Client: The target is a gamma-butyrobetaine hydroxylase-like N-terminal domain-containing protein from Pseudomonadota: MAGLDKDTPIPTEIKVQQKSKLMDVSFDNGRHFSFSFEFLRVCSPSAEVRGHGPGQETLQVGKRDVDITRVEPVGAYAVKPVFSDGHDSGIYSWDYLYLLGENQQALWSDYLARLDAAGASRDPALTPPPSAKGGCGTGGRGHSH

The starting design is a 79-residue minibinder: GIRWGIIAPPEEEPEFRRRVNRVMDKIMAIVRSKMRQKGNDDPVVFLAPNGDSARIFIPFDDKEKGEITIFRIDQPLNQ

Predicted starting complex, target first:
């Protein structure tokens, strides 16, 4: 397979439990992992989360209550969860899901520490303020010359 | 319908076509066993390079449980 080798663990079942907010993944090597929707969302491999280069990751905040509303297969190598906050650009390959499963506790602890250091919260983000334009026209221009 | 994977393109060989048909029969058996609904996207079928097995990815919704399940199904083709 392109992007996978014969030793890559492959999911046999991916189950999205919307009421519990869990994605369960069973692999063909007997491993089973359970991921919260929030964990998947804040660890999204998308450029939106990872930024434009090393050290440019965007800390994801306010994602405590995010849902997964749809899961799309991507080729035979990945899935794309569609999140309720509109995020749908993360493509989770089988090897990435396995890596997340094996490192879940450490990644979650790191995430919580980064939130604390930034003074940020898992509670949902505020609604953006309304747009406003300013006054009714351009001011005079005092150019001489 | 069923899309061919990137590992083993379709071939006109009679034995290869018989393997594909067996995989299709197994897919239809799984769809029938769900009784309530089938997946909402096309299944994707990949044949192993040696032709001994297939992987089938089938999305299924279970609206009564609020669940979305994606199955991978490995099928030996020479049994």
């Amino acid at each position: 397979m392109a992007g996978l080798d014969k030793d890559t663990p492959i999911p046999t079942e991916i189950k999205v439990q919307q009421k519990s907010k869990l994605m369960d993944v069973s692999f063909d090597n007997g491993r089973h992992f359970s991921f919260s929707f929030e964990f998947l969302r804040v660890c999204s491999p998308s450029a939106e989360v990872r930024g434009h280069g090393p050290g440019q990751e965007t800390l994801q905040v306010g994602k405590r209550d995010v849902d997964i509303t749809r899961v799309e297969p991507v080729g035979a190598y990945a899935v794309k969860p569609v999140f309720s906050d509109g995020h749908d650009s993360g493509i989770y390959s089988w090897d990435y899901l396995y890596l997340l499963g094996e490192n879940q506790q450490a990644l979650w602890s790191d995430y919580l520490a980064r939130l604390d250091a930034a003074g940020a919260s898992r509670d949902p983000a505020l609604t953006p303020p309304p747009s406003a334009k300013g006054g009714c026209g351009t001011g005079g221009r005092g150019h001489s010359h | 319908g069923i899309r061919w994977g990137i590992i083993a393109p379709p071939e006109e060989e009679p034995e290869f076509r018989r393997r594909v048909n067996r995989v299709m029969d197994k897919i239809m058996a799984i769809v029938r066993s769900k009784m309530r609904q089938k997946g909402n996207d096309d299944p994707v079928v990949f044949l192993a390079p040696n032709g001994d097995s297939a992987r089938i990815f089938i999305p299924f919704d279970d609206k009564e449980k609020g669940e979305i399940t994606i199955f991978r199904i490995d099928q030996p083709l020479n049994q």

How does it sit?

Consultant: All structures and binding effects here come from computational prediction, not laboratory measurement. The binder's fourth strand runs alongside a target strand, its Gly66, Ile68, Ile70 and Arg72 forming backbone hydrogen bonds with target Gln18, Val16, Ile14 and Thr12, respectively. From the second and third strands, binder Phe46 meets target Ala76 and binder Phe57 meets target Trp94.

Client: The first candidate has serine in place of loop residue Ile7, which touches target Met1, and isoleucine in place of Glu67, which rests against target Lys15. What happens?

Consultant: Computed binding falls sharply, and the binder cannot be placed reliably. Either edit could be responsible, and neither is kept.

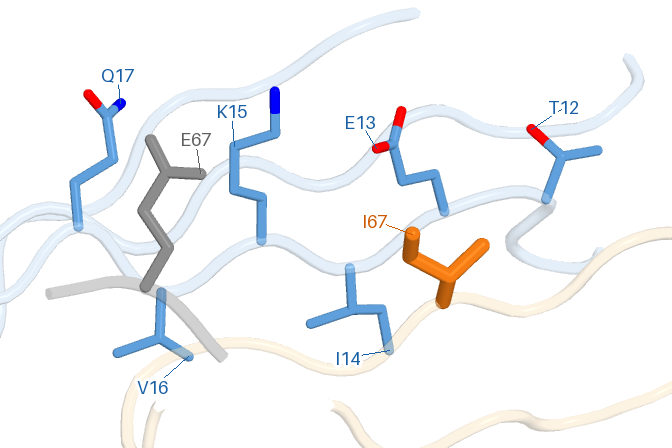
Isoleucine in place of Glu67, overlaid on the earlier pose near target Lys15, with the old side chain gray, the new orange and target residues blue. Each close-up shows one of several predicted models, with close polar atoms joined by dashes; the text follows the consensus of the predictions, so the two can differ.

Client: What about tyrosine in place of Phe46, against target Ala76?

Consultant: That is predicted to weaken binding, leaving the pose uncertain. The added hydroxyl may suit this nonpolar contact poorly.

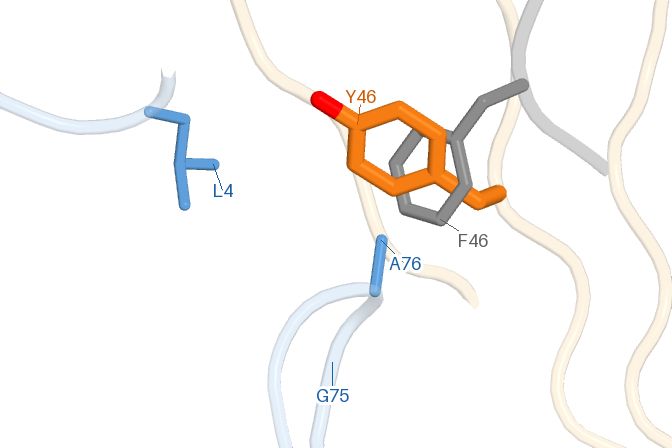
Tyrosine in place of Phe46, near target Leu4, Gly75 and Ala76.

Client: And threonine in place of Ile70, whose side chain meets target Val71?

Consultant: A large predicted loss, with no dependable pose. Threonine also suits strands, so the likelier problem is reduced hydrophobic surface. The starting design remains the running best.

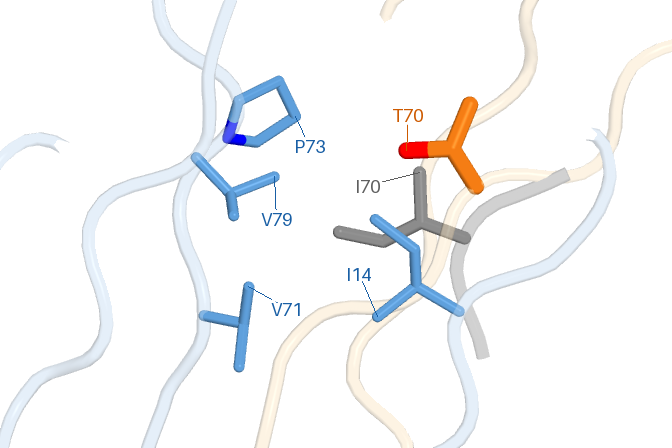
Threonine in place of Ile70, overlaid on the earlier pose near target Ile14 and Val71.

Client: Next come leucine in place of Ile7, by target Met1, and isoleucine in place of Arg72. That arginine touches target Thr12, hydrogen-bonds to target Pro11's backbone and forms a salt bridge with target Asp28.

Consultant: Computed binding goes up greatly, making this the running best. The pose shifts: binder Ile72 keeps the backbone bond and nestles among target Pro11, Thr12, Ile14 and Trp94. Binder Leu7 adds target Ala76, while binder Arg55 reaches target Ile10 and Ala76. Burying nonpolar surface plausibly outweighs the lost salt bridge, though neither edit can take sole credit.

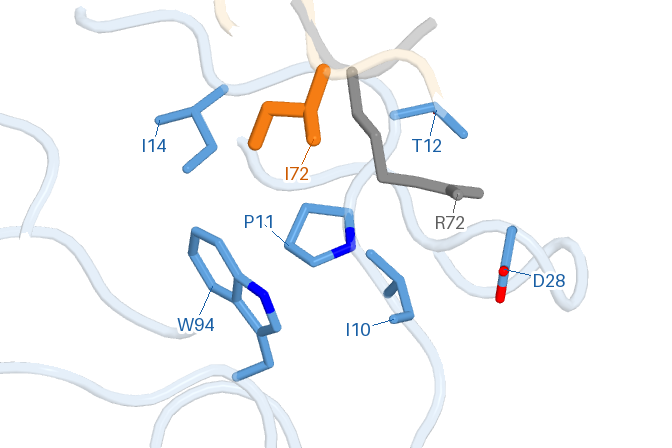
Isoleucine in place of Arg72, near target Pro11, Ile14, Asp28 and Trp94.

Client: On that background, what does asparagine in place of Gly39 do? This loop position has no lasting target contact.

Consultant: It is predicted to strengthen binding and joins the running best. The asparagine makes no lasting contact either, so contacts don't explain the gain.

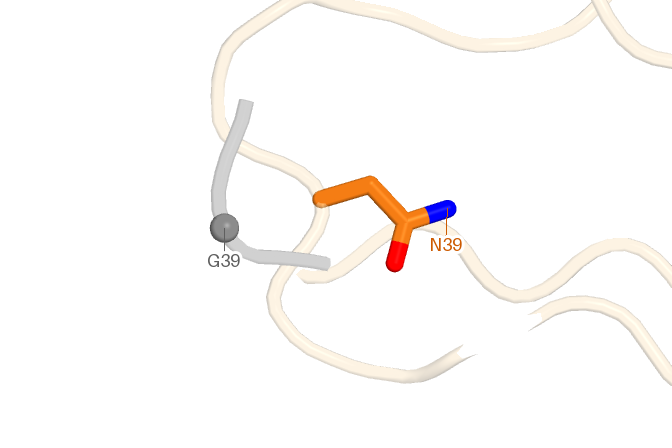
Asparagine in place of Gly39, with the old binder overlaid on the new pose and no target residue nearby.

Client: Binder Phe57 now touches target Pro73, Ala76 and Trp94, and binder Gly66 pairs with target Gln18. How about glutamate in place of Phe57 and lysine in place of Gly66?

Consultant: Computed binding drops steeply, and no trustworthy pose emerges. Putting charge into a hydrophobic patch is a likely cause, but losing glycine's flexibility could matter too.

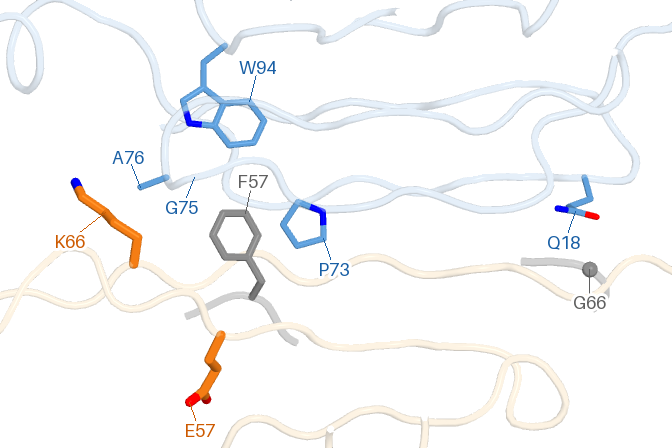
Glutamate in place of Phe57 and lysine in place of Gly66, with target Gln18, Pro73 and Trp94.

Client: What of arginine in place of Ile70, which pairs with target Ile14 and touches target Val71?

Consultant: A predicted loss. Arginine retains both contacts and adds a hydrogen bond to target Val71's backbone, while binder Ile68 gains target Thr69 and Val71. Those additions may not repay partly burying a charge.

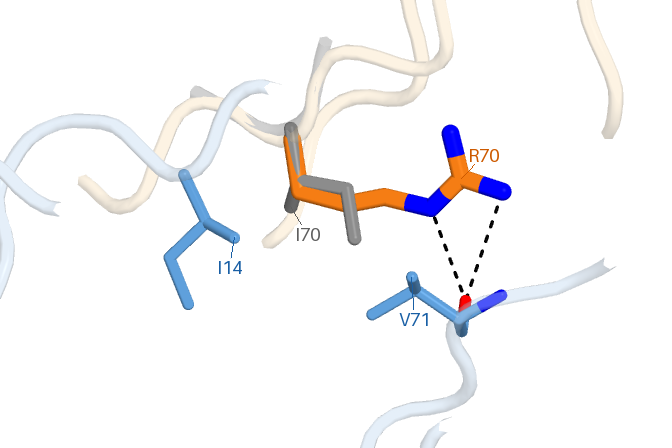
Arginine in place of Ile70, beside target Ile14 and Val71.

Client: Suppose there is valine in place of Glu67, which only grazes target Lys15, Val16 and Gln18, and serine in place of Phe71, which lies against target Glu13.

Consultant: The pair is predicted to weaken binding greatly, with placement unresolved. Losing the ring's packing may hurt, but its effect cannot be separated from the valine's.

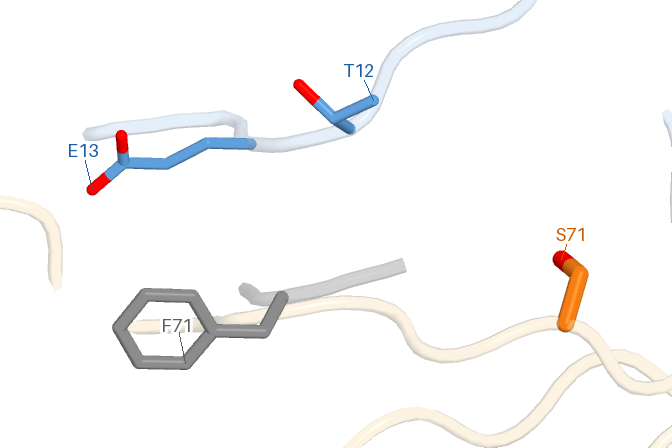
Serine in place of Phe71, overlaid on the earlier pose near target Thr12 and Glu13.

Client: And tyrosine in place of Ser53, a third-strand residue without persistent target contact?

Consultant: Computed binding goes down. The ring finds no stable partner, and although binder Glu67 gains target Lys15, the contacts leave the loss unexplained.

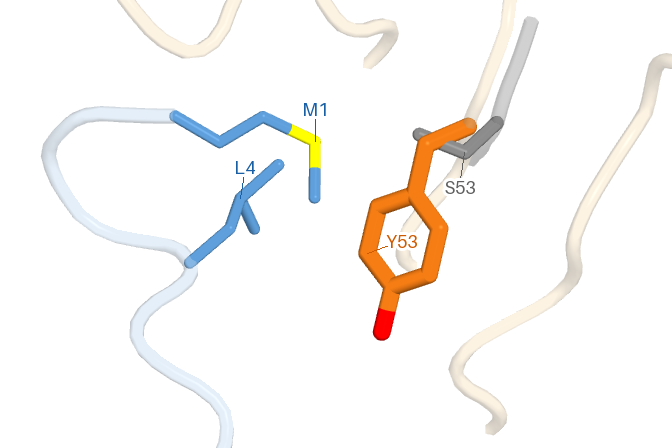
Tyrosine in place of Ser53, with target Met1 and Leu4.

Client: Another candidate has isoleucine in place of Leu7, which touches target Ala76, and threonine in place of Ile70, against target Val71.

Consultant: This gives a predicted loss. Both contacts disappear, though binder Thr70 keeps its backbone bond and binder Ile68 picks up target Thr69. That fits the earlier threonine result, but the loop edit may contribute.

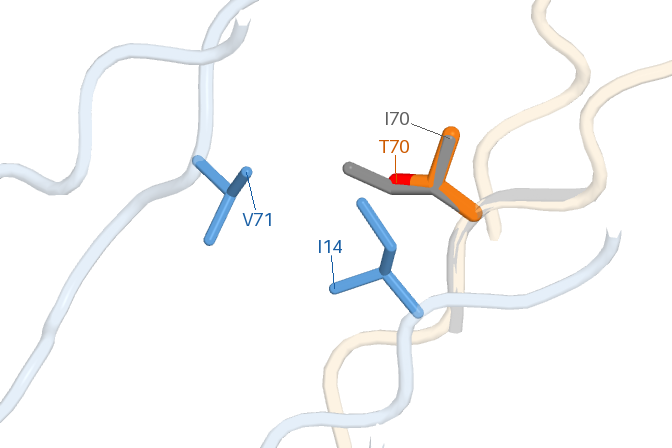
Threonine in place of Ile70, beside target Ile14 and Val71.

Client: Binder Arg55, on the third strand, touches target Ile10 and Ala76 and hydrogen-bonds to the latter's backbone. What about tryptophan in place of Arg55?

Consultant: Predicted binding weakens. Tryptophan touches both residues but lacks the hydrogen bond, and binder Phe46 loses target Ala76. Bulk apparently cannot replace that polar contact.

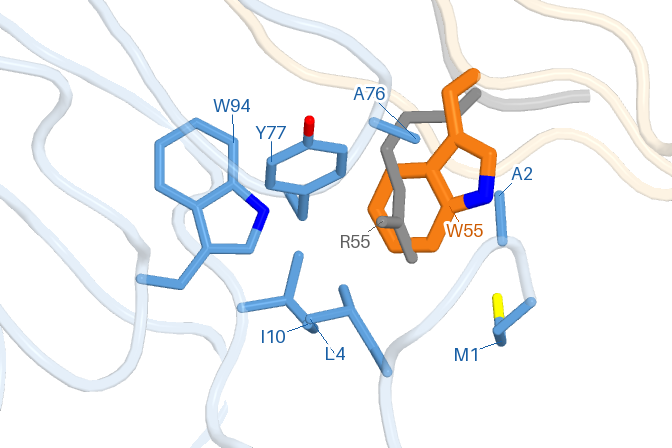
Tryptophan in place of Arg55, near target Ile10, Ala76 and Trp94.

Client: Now alanine in place of Ile68, which pairs with target Val16 and touches target Gln18, plus tryptophan in place of Ile72, amid target Pro11, Thr12, Ile14 and Trp94?

Consultant: The predicted loss is large, and the pose is in doubt. Alanine may leave a gap, tryptophan may overfill its site, or both.

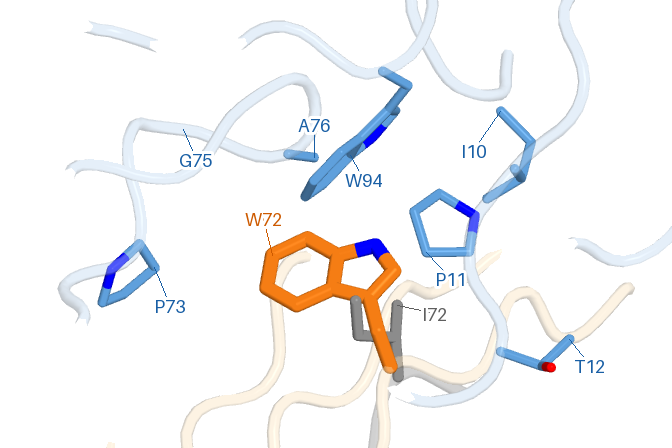
Tryptophan in place of Ile72, near target Pro11, Thr12 and Trp94.

Client: How does glutamate in place of Asp52 fare, at a loop position with no sustained target contact?

Consultant: Computed binding declines. Glutamate doesn't engage the target either, so the interface offers no explanation.

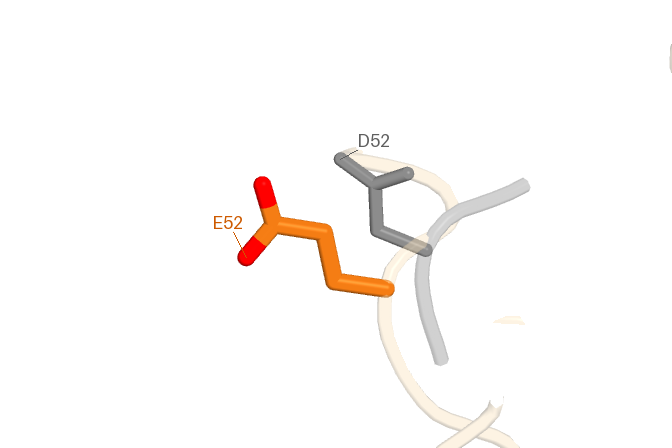
Glutamate in place of Asp52, with no target residue close enough to draw.

Client: And glutamate in place of Ile68, by target Val16 and Gln18?

Consultant: It is predicted to weaken binding severely. The backbone bond survives and binder Glu67 gains target Gln17, but position 68 stops touching target Gln18. Strand pairing here seems to need hydrophobic support.

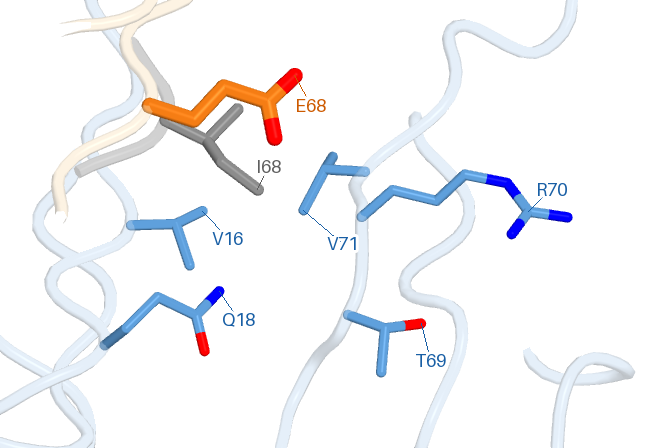
Glutamate in place of Ile68, near target Val16, Gln18 and Arg70.

Client: What about leucine in place of Asp41, a loop residue brushing target Arg70?

Consultant: Computed binding goes down, and leucine holds no regular contact. A weak charge attraction may be lost, though the evidence is thin. The running best still carries just the Leu7, Asn39 and Ile72 edits.

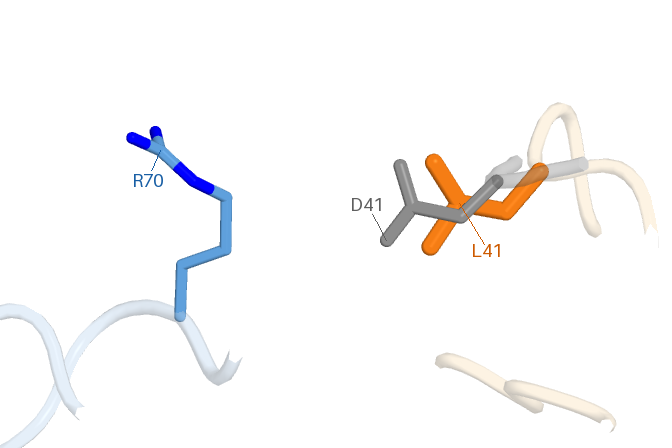
Leucine in place of Asp41, near target Arg70.

Client: And isoleucine in place of Pro59, on the third strand, with no consistent target contact?

Consultant: A large predicted gain, and the edit is kept. Binder Ile59 settles against target Pro73, as do binder Leu7 and Phe46. Phe46 leaves target Gly75 and Ala76, while binder Ala48 reaches that alanine. Isoleucine probably extends the hydrophobic surface, and restoring the backbone NH that proline lacks may steady the strand.

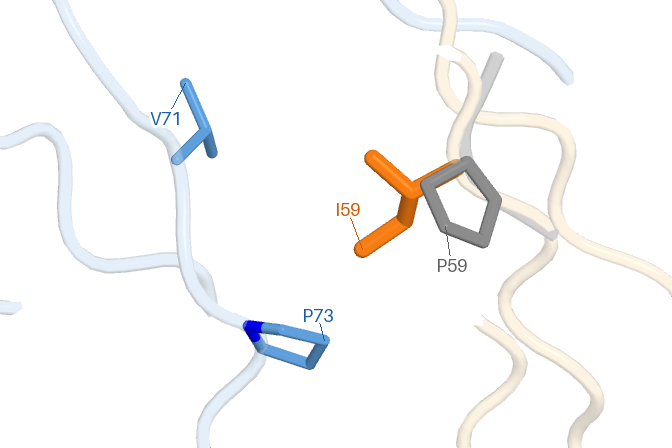
Isoleucine in place of Pro59, near target Val71 and Pro73.

Client: Which design is best overall?

Consultant: The one carrying Leu7, Asn39, Ile59 and Ile72, with a confidently modelled interface and computed binding far above the start: GIRWGILAPPEEEPEFRRRVNRVMDKIMAIVRSKMRQKNNDDPVVFLAPNGDSARIFIIFDDKEKGEITIFIIDQPLNQ

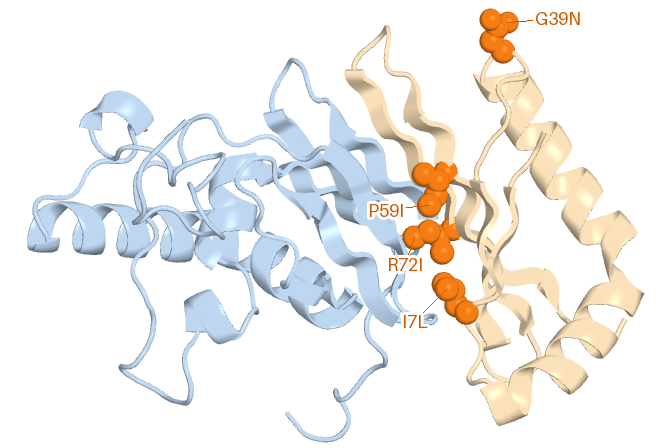
The final complex, with the target pale blue, the binder pale orange and side chains that differ from the start as orange spheres.

Client: So what does this target want from a binder?

Consultant: The predictions favor a strand pairing with target Thr12 through Gln18, with medium-sized hydrophobic side chains, here isoleucines, at binder positions 68, 70 and 72. These cover target Val16, Ile14, Val71 and Trp94. Beside them, binder Leu7, Phe46, Phe57 and Ile59 form a nonpolar cluster around target Pro73, and binder Arg55 hydrogen-bonds to target Ala76's backbone.

They disfavor glutamate at binder position 68, threonine or arginine at 70, tyrosine at 46, tryptophan at 55 and proline at 59. Paired edits suggest, less firmly, avoiding charge at 57 and great bulk at 72. Outside the main interface they favor keeping binder Asn39, Asp41, Asp52 and Ser53, for reasons the contacts leave largely open.